Researcher: The target is an acylphosphatase from Pseudoxanthomonas, or possibly one domain of it. Its sequence is: MKTRPSQASVAPPNFHFFRVSLRLRTGWSDTVEARIRRARGLHLRFMHRREQAIVLGIDAPGEGRRELARLVRLMSCHPGVRAVRWEVVPTTADAFEPLA

The starting design, a 94-residue minibinder, is: SDDDDPNYIPLELEVILPIEEGEGDETEREQFAVFERLAREELRGPFRVRRRRRGRLFIYRATQRLRRPDVPAAFDRRWDVARRFKAEVERRRQ

Predicted structure:
Amino acid sequence: MKTRPSQASVAPPNFHFFRVSLRLRTGWSDTVEARIRRARGLHLRFMHRREQAIVLGIDAPGEGRRELARLVRLMSCHPGVRAVRWEVVPTTADAFEPLA
Amino acid sequence: SDDDDPNYIPLELEVILPIEEGEGDETEREQFAVFERLAREELRGPFRVRRRRRGRLFIYRATQRLRRPDVPAAFDRRWDVARRFKAEVERRRQ
């Protein structure tokens, strides 16, 4: 638990919140989740798991390009991942709501 | 290539924009044309673009099926599509 929210994640530029959607091979969701949780430098706002999908909400302070690129590379190389979608989401409050 | 080929993976970019006052079908068509042009300029190899509307949102998607080792470079090009697209939309909304 962080002791104080970072105000830097509020500021700025084009890409400060991302949604990443993964399609998974059946039976691989635990393994893929474990890999995501071991990845350093990710600030997960949420992770929603379904049988063949994981959706991540990611706060990316500053531009966030390097962190997101690393996640996309990790997931695209994972044998349990069949598709990767990266979503640029509007800055409004509605854009931060997790999928139902 | 193949839908379940383990060497290929769809990599998708989706840009989601709130619909602003006065924007409608013509705006959507113009934004989509910009999105498609930028994808053509930046992406390498075959790609597919689609547009849709959901509630008060315009949604633009670009999809490529890529060999897994090609994904890192493809991410960088897609990052540039998204960045340039948002910049052009903001310029036109001025």

Where does it sit?

Modeller: Its first strand pairs with the target's strand around Val84 to Val88, and its second helix lies against the target's helix from Arg65 to Ser76. All structures and outcomes here are computed, with binding judged from predicted interfaces rather than measured.

Researcher: Take E12Q with F75W. The binder's Glu12 forms a salt bridge with the target's Arg85, and its Phe75 nestles among the target's Leu68, Ala69, Val72 and Trp86. What happens?

Modeller: The pair is predicted to be damaging, so the starting design remains the parent, the best so far. Gln12 keeps the backbone hydrogen bonds but loses the salt bridge, while Trp75 also reaches the target's Arg65. Lost charge pairing or an oversized ring could be responsible.

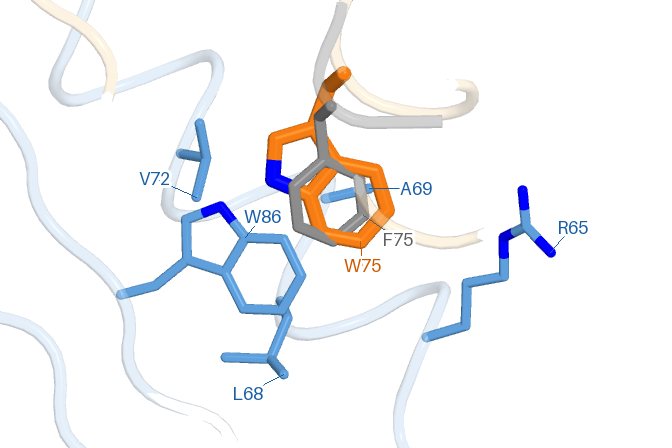
F75W beside the target's Arg65, Leu68, Ala69, Val72 and Trp86, with the old side chain gray, the new one orange and target residues blue. Each close-up shows one of several predicted models, with close polar atoms joined by dashes; some don't hold up in repeat predictions, and the text doesn't count them.

Researcher: What about R83M and E90R, in the binder's second helix? Arg83 only grazes the target's Phe15, and Glu90 has no lasting contact.

Modeller: This design is predicted to be strongly advantageous and becomes the parent. Met83 rests against the target's Trp86, while Arg90 has no lasting partner. An uncharged side chain may suit that aromatic surface, but one new contact hardly explains so large a gain, and neither change can be credited alone.

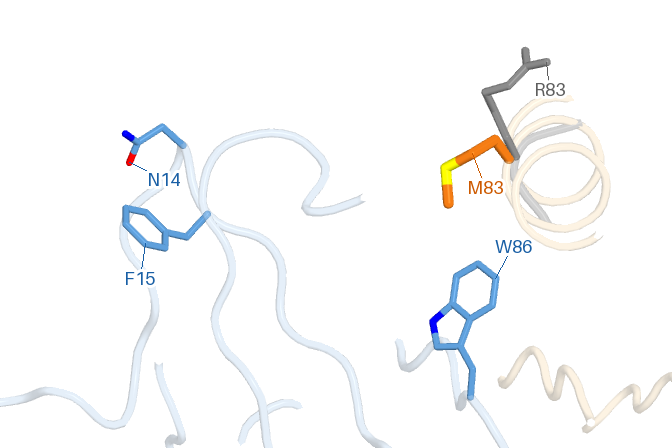
R83M with the target's Asn14, Phe15 and Trp86.

Researcher: And F75K, replacing the binder ring that touches the target's Leu68, Ala69, Val72 and Trp86?

Modeller: It is predicted to be severely damaging, and the parent stays. The binder can no longer be placed reliably on the target. Lysine probably fails because it removes the ring and brings a charge into a hydrophobic patch.

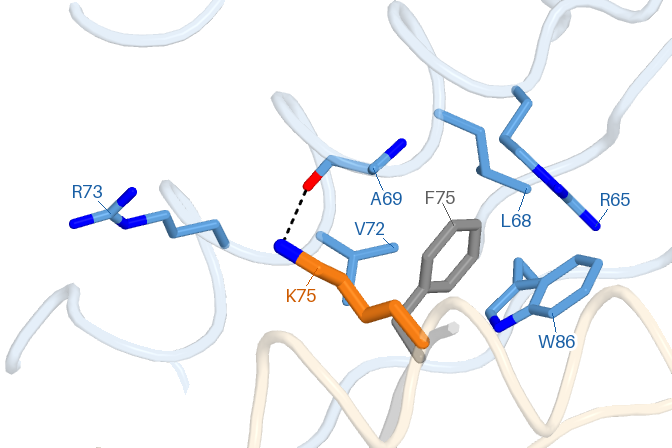
F75K with the target's Arg65, Leu68, Ala69, Val72, Arg73 and Trp86.

Researcher: How does E14G fare? Glu14, in the binder's first strand, lies against the target's Arg85 and Glu87.

Modeller: The change is predicted to be advantageous and is carried forward. Gly14 keeps the backbone hydrogen bonds to the target's Trp86 and Val88, and the binder's Arg61 gains a salt bridge with the target's Glu87. Glycine usually suits strands poorly, so the likely benefit is removing a negative charge beside another.

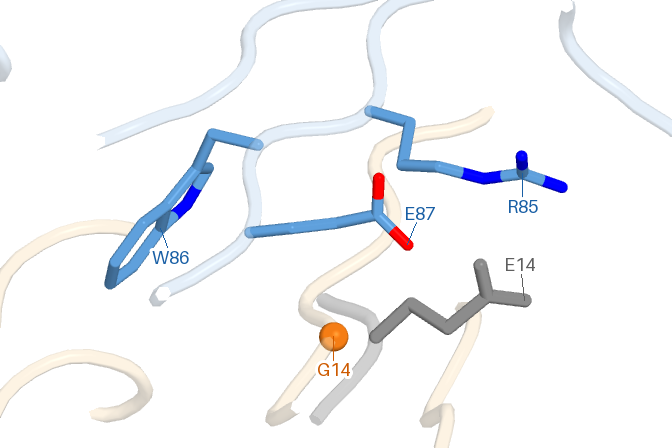
E14G with the target's Arg85, Trp86 and Glu87.

Researcher: Consider L11F, R78Q and R90K. The binder's Leu11 touches the target's Val84, its Arg78 brushes the target's Trp86, and its Arg90 has no steady partner.

Modeller: Together they are predicted to be advantageous, and all three enter the parent. Phe11 spans the target's Val72, Val84 and Trp86, Gln78 lies against that tryptophan and hydrogen-bonds to it, and Lys90 remains unengaged. Fuller packing between the target's helix and strand is a plausible reason, though the contributions cannot be separated.

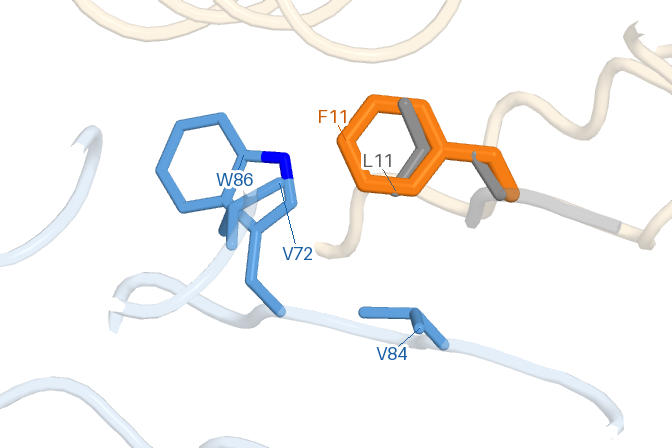
L11F with the target's Val72, Val84 and Trp86.

Researcher: What of P10I, G14N and E28D? The binder's Pro10 touches the target's Ala83 and pairs with its Val84. Gly14 makes only backbone bonds, and Glu28, in the binder's first helix, has no stable contact.

Modeller: They are predicted to be tolerated, without gain, so the parent stands. Ile10 adds a backbone bond to the target's Arg82. Asn14 hydrogen-bonds to the target's Glu87, but the binder's Arg61 loses its salt bridge there. Gains and losses may cancel.

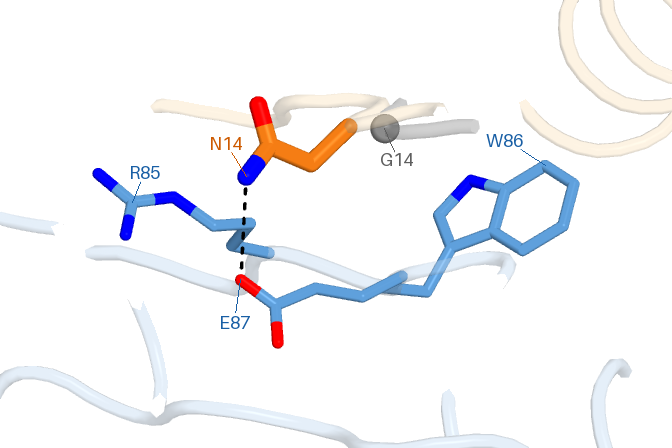
G14N with the target's Arg85, Trp86 and Glu87.

Researcher: Suppose G14N comes with D70S and D80R. Gly14 pairs with the target's strand. In the binder's second helix, Asp70 has no regular partner and Asp80 bridges to the target's Arg65.

Modeller: The predicted effect is neutral, and none is kept. Asn14 again replaces the binder's Arg61 as partner to the target's Glu87. Arg80 puts a like charge near the target's Arg65, which suggests the original salt bridge is dispensable.

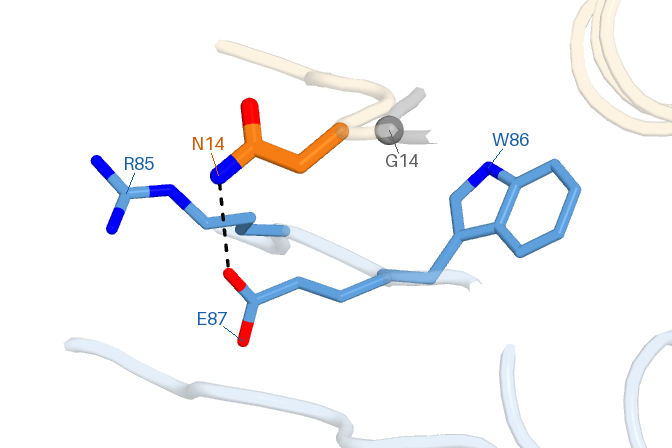
G14N near the target's Arg85, Trp86 and Glu87.

Researcher: And V15A, where the binder's strand residue just skims the target's Val88?

Modeller: Alanine is predicted to be tolerated, leaving the parent in place. It skims the same residue, so the valine probably contributes little to the interface.

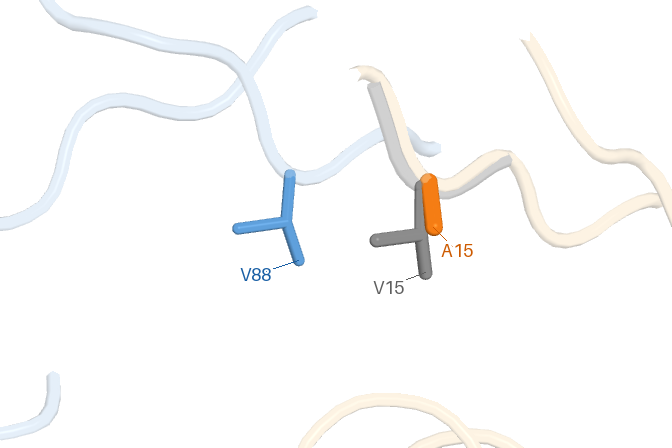
V15A with the target's Val88.

Researcher: How about L13I, W79F and K86M? The binder's Leu13 touches the target's Trp86, its Trp79 meets the target's Phe18, Glu63, Arg65 and Trp86, and its Lys86 touches the target's Val88.

Modeller: The prediction is that these are tolerated, with no reason to adopt them. Ile13 and Phe79 retain the same partners, while Met86 shifts to the target's Phe15. Keeping an aliphatic and an aromatic side chain apparently preserves the packing.

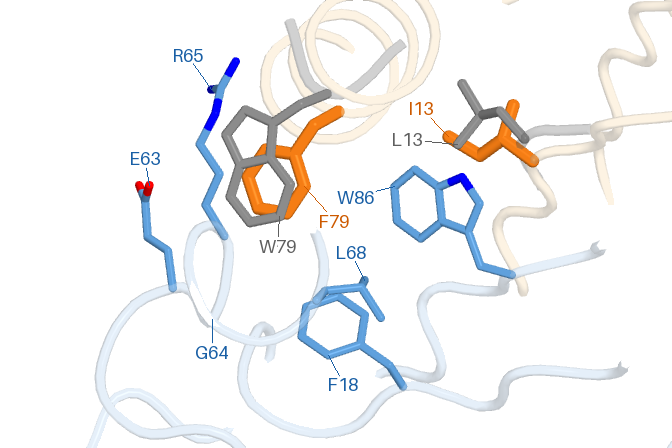
W79F and L13I with the target's Phe18, Glu63, Gly64, Arg65, Leu68 and Trp86.

Researcher: What does M83F do? In this parent, the binder's Met83 only brushes the target's His16 and Val88.

Modeller: It makes no appreciable predicted difference, and methionine stays. Phe83 settles against the target's His16, Phe18 and Val88, so extra contact here does not necessarily help.

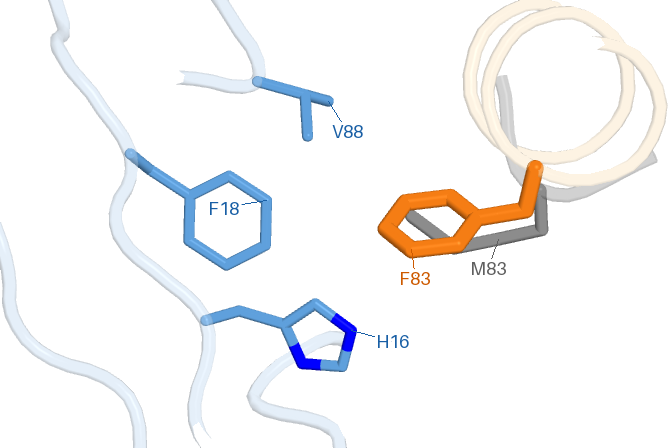
M83F with the target's His16, Phe18 and Val88.

Researcher: And R61M? Arg61, in the binder's third strand, bridges to the target's Glu87, touches its Arg85 and sits near its Arg19.

Modeller: This is predicted to be tolerated, and the parent is unchanged. Met61 has no persistent target contact. Losing the attraction may be offset by losing repulsion from the two arginines.

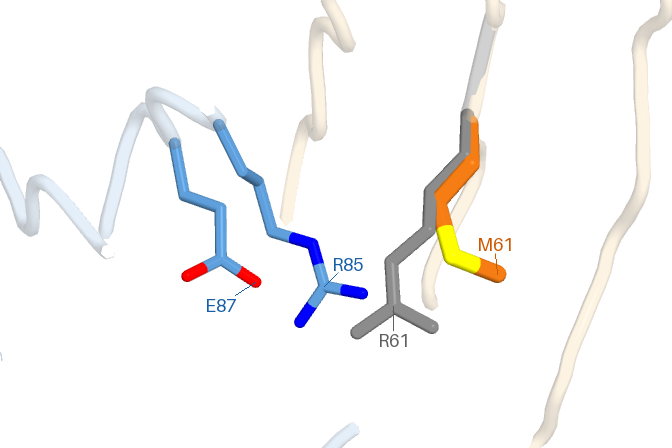
R61M with the target's Arg85 and Glu87.

Researcher: Take M83Q, K86L and K90R along the binder's second helix. Met83 grazes the target's His16 and Val88, Lys86 rests on that valine, and Lys90 has no steady contact.

Modeller: The design is predicted to be level with the parent, which stays. Gln83 and Leu86 both meet the target's Phe15, and Leu86 still touches its Val88. Arg90 remains unengaged. This stretch seems to accept varied chemistry.

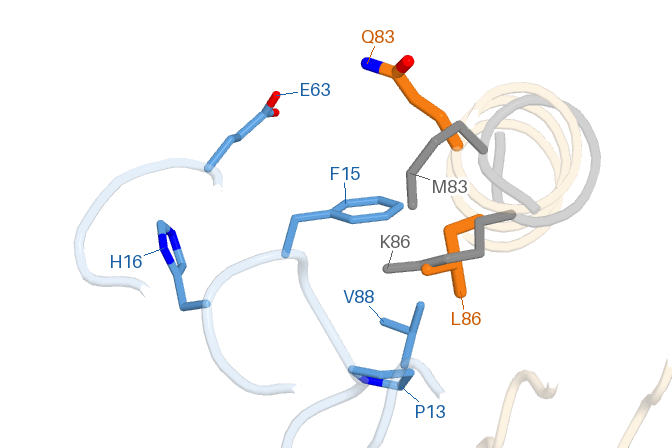
K86L and M83Q with the target's Pro13, Phe15, His16, Glu63 and Val88.

Researcher: What about G14N, P72D and M83R? Gly14 offers only its backbone, Pro72 in the binder's second helix touches the target's Arg73, and Met83 skims the target's His16 and Val88.

Modeller: All three together are predicted to be tolerated, but are not kept. Asp72 bridges to the target's Arg73, Asn14 bonds to its Glu87 in place of the binder's Arg61, and Arg83 reaches the target's Pro12, Pro13 and Phe15. Arginine's return without a net penalty cautions against crediting the earlier large gain to Met83 alone.

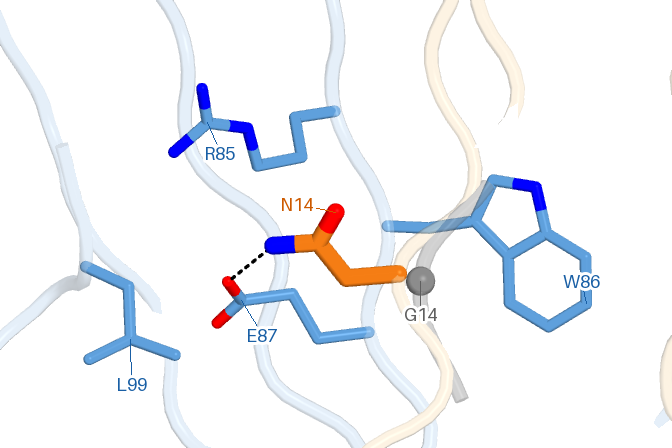
G14N with the target's Arg85, Trp86, Glu87 and Leu99.

Researcher: Suppose D80R joins M83Q and K86L. The binder's Asp80 pairs with the target's Arg65, while its Met83 and Lys86 lie by the target's Val88.

Modeller: Little changes in the predicted outcome, so the parent holds. Gln83 and Leu86 again reach the target's Phe15, and Arg80 sits near its Arg65. That repulsion may be mild because both side chains are flexible.

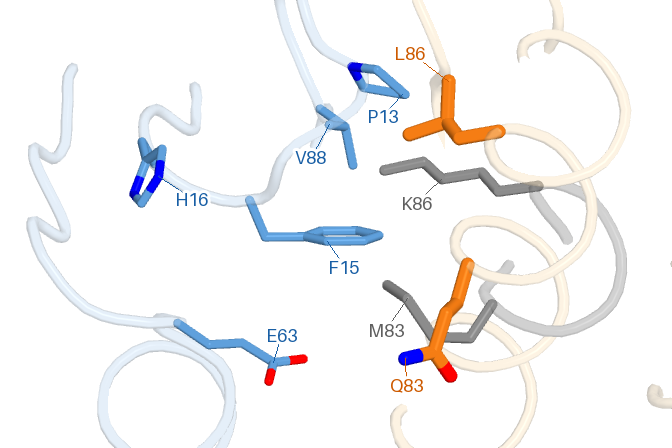
K86L and M83Q near the target's Pro13, Phe15, His16, Glu63 and Val88.

Researcher: And G14S, R29E and K86V? Gly14 bonds to the target's backbone, Arg29 in the binder's first helix has no lasting contact, and Lys86 touches the target's Val88.

Modeller: This set is predicted to be tolerated and does not replace the parent. Ser14 hydrogen-bonds to the target's Glu87 as the binder's Arg61 lets go, and neither Glu29 nor Val86 holds a contact. Since serine and asparagine both fit, shedding the acid probably matters more at binder position 14 than having glycine.

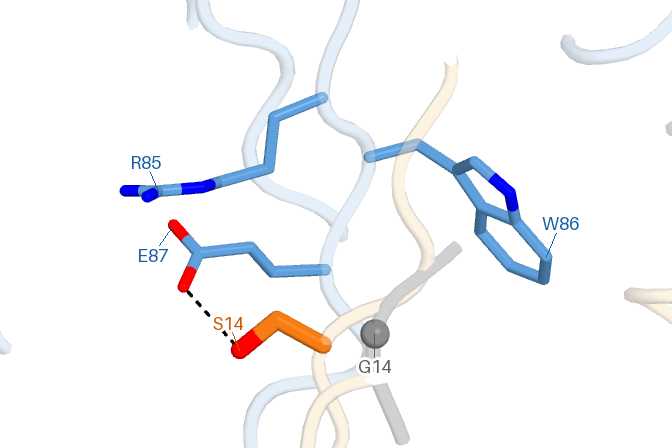
G14S with the target's Arg85, Trp86 and Glu87.

Researcher: How do D76Y and K86R fare? The binder's Asp76 forms a salt bridge with the target's Arg65, and its Lys86 leans on the target's Val88.

Modeller: They are predicted to be neutral, so neither is adopted. Tyr76 lies against the target's Arg65 and Ala69, and Arg86 adds a hydrogen bond to its His16. The binder's Asp76 and Asp80 salt bridges both disappear, and the new contacts may compensate.

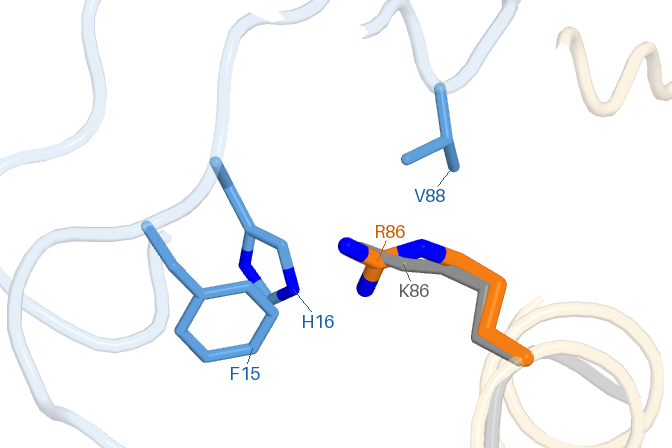
K86R with the target's Phe15, His16 and Val88, the old binder overlaid on the new pose.

Researcher: What about V15I and Q78M? The binder's Val15 grazes the target's Val88, and its Gln78 touches and hydrogen-bonds to the target's Trp86.

Modeller: The pair is predicted to be tolerated, and the parent remains. Ile15 makes similarly slight contact. Met78 keeps the packing without the hydrogen bond, suggesting that bond is not essential.

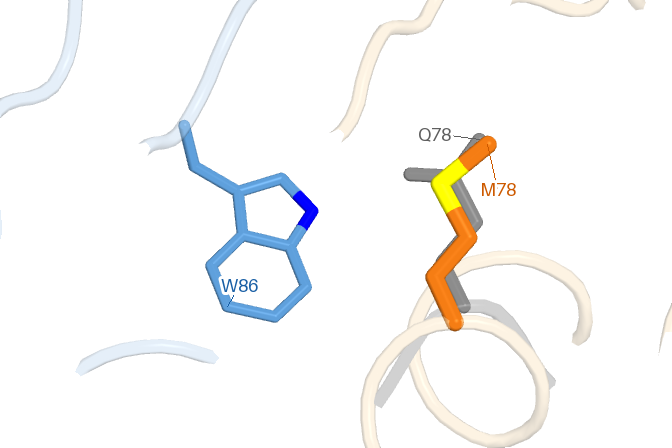
Q78M with the target's Trp86.

Researcher: Which design is best overall?

Modeller: The one carrying L11F, E14G, R78Q, R83M and E90K. It is predicted to be strongly advantageous over the start, with a confidently modelled interface. Its sequence is: SDDDDPNYIPFELGVILPIEEGEGDETEREQFAVFERLAREELRGPFRVRRRRRGRLFIYRATQRLRRPDVPAAFDRQWDVAMRFKAEVKRRRQ

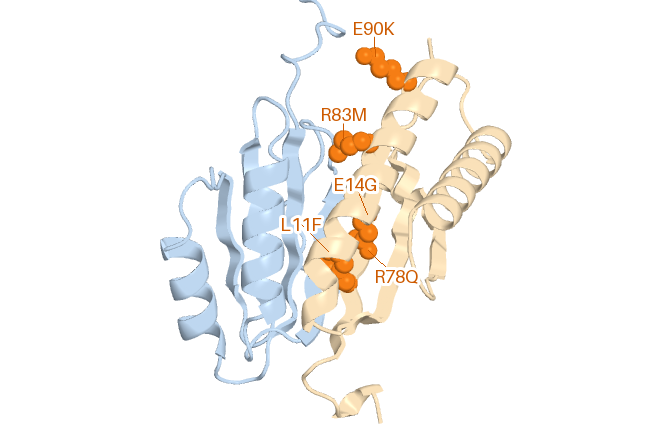
The whole final complex, with the target pale blue, the binder pale orange and side chains that differ from the start as orange spheres.

Researcher: So what does this target want from a binder?

Modeller: The predictions favor a strand, binder positions 10 to 16, hydrogen-bonded to the backbone of the target's Val84, Trp86 and Val88, with hydrophobic side chains gathered around that tryptophan. On the binder, that means phenylalanine at 75, an aromatic at 79, leucine or isoleucine at 13, and probably phenylalanine at 11 and an uncharged residue at 78. The binder's Glu12, facing the target's Arg85, is worth keeping, though its role is not isolated, and position 14 does best small and uncharged.

They disfavor an acid beside the target's Glu87, lysine at binder position 75, and tryptophan there combined with glutamine at 12. Binder positions 15, 61, 76, 80, 83 and 86 look permissive in the improved design, where extra contacts around the rim bring no clear predicted gain.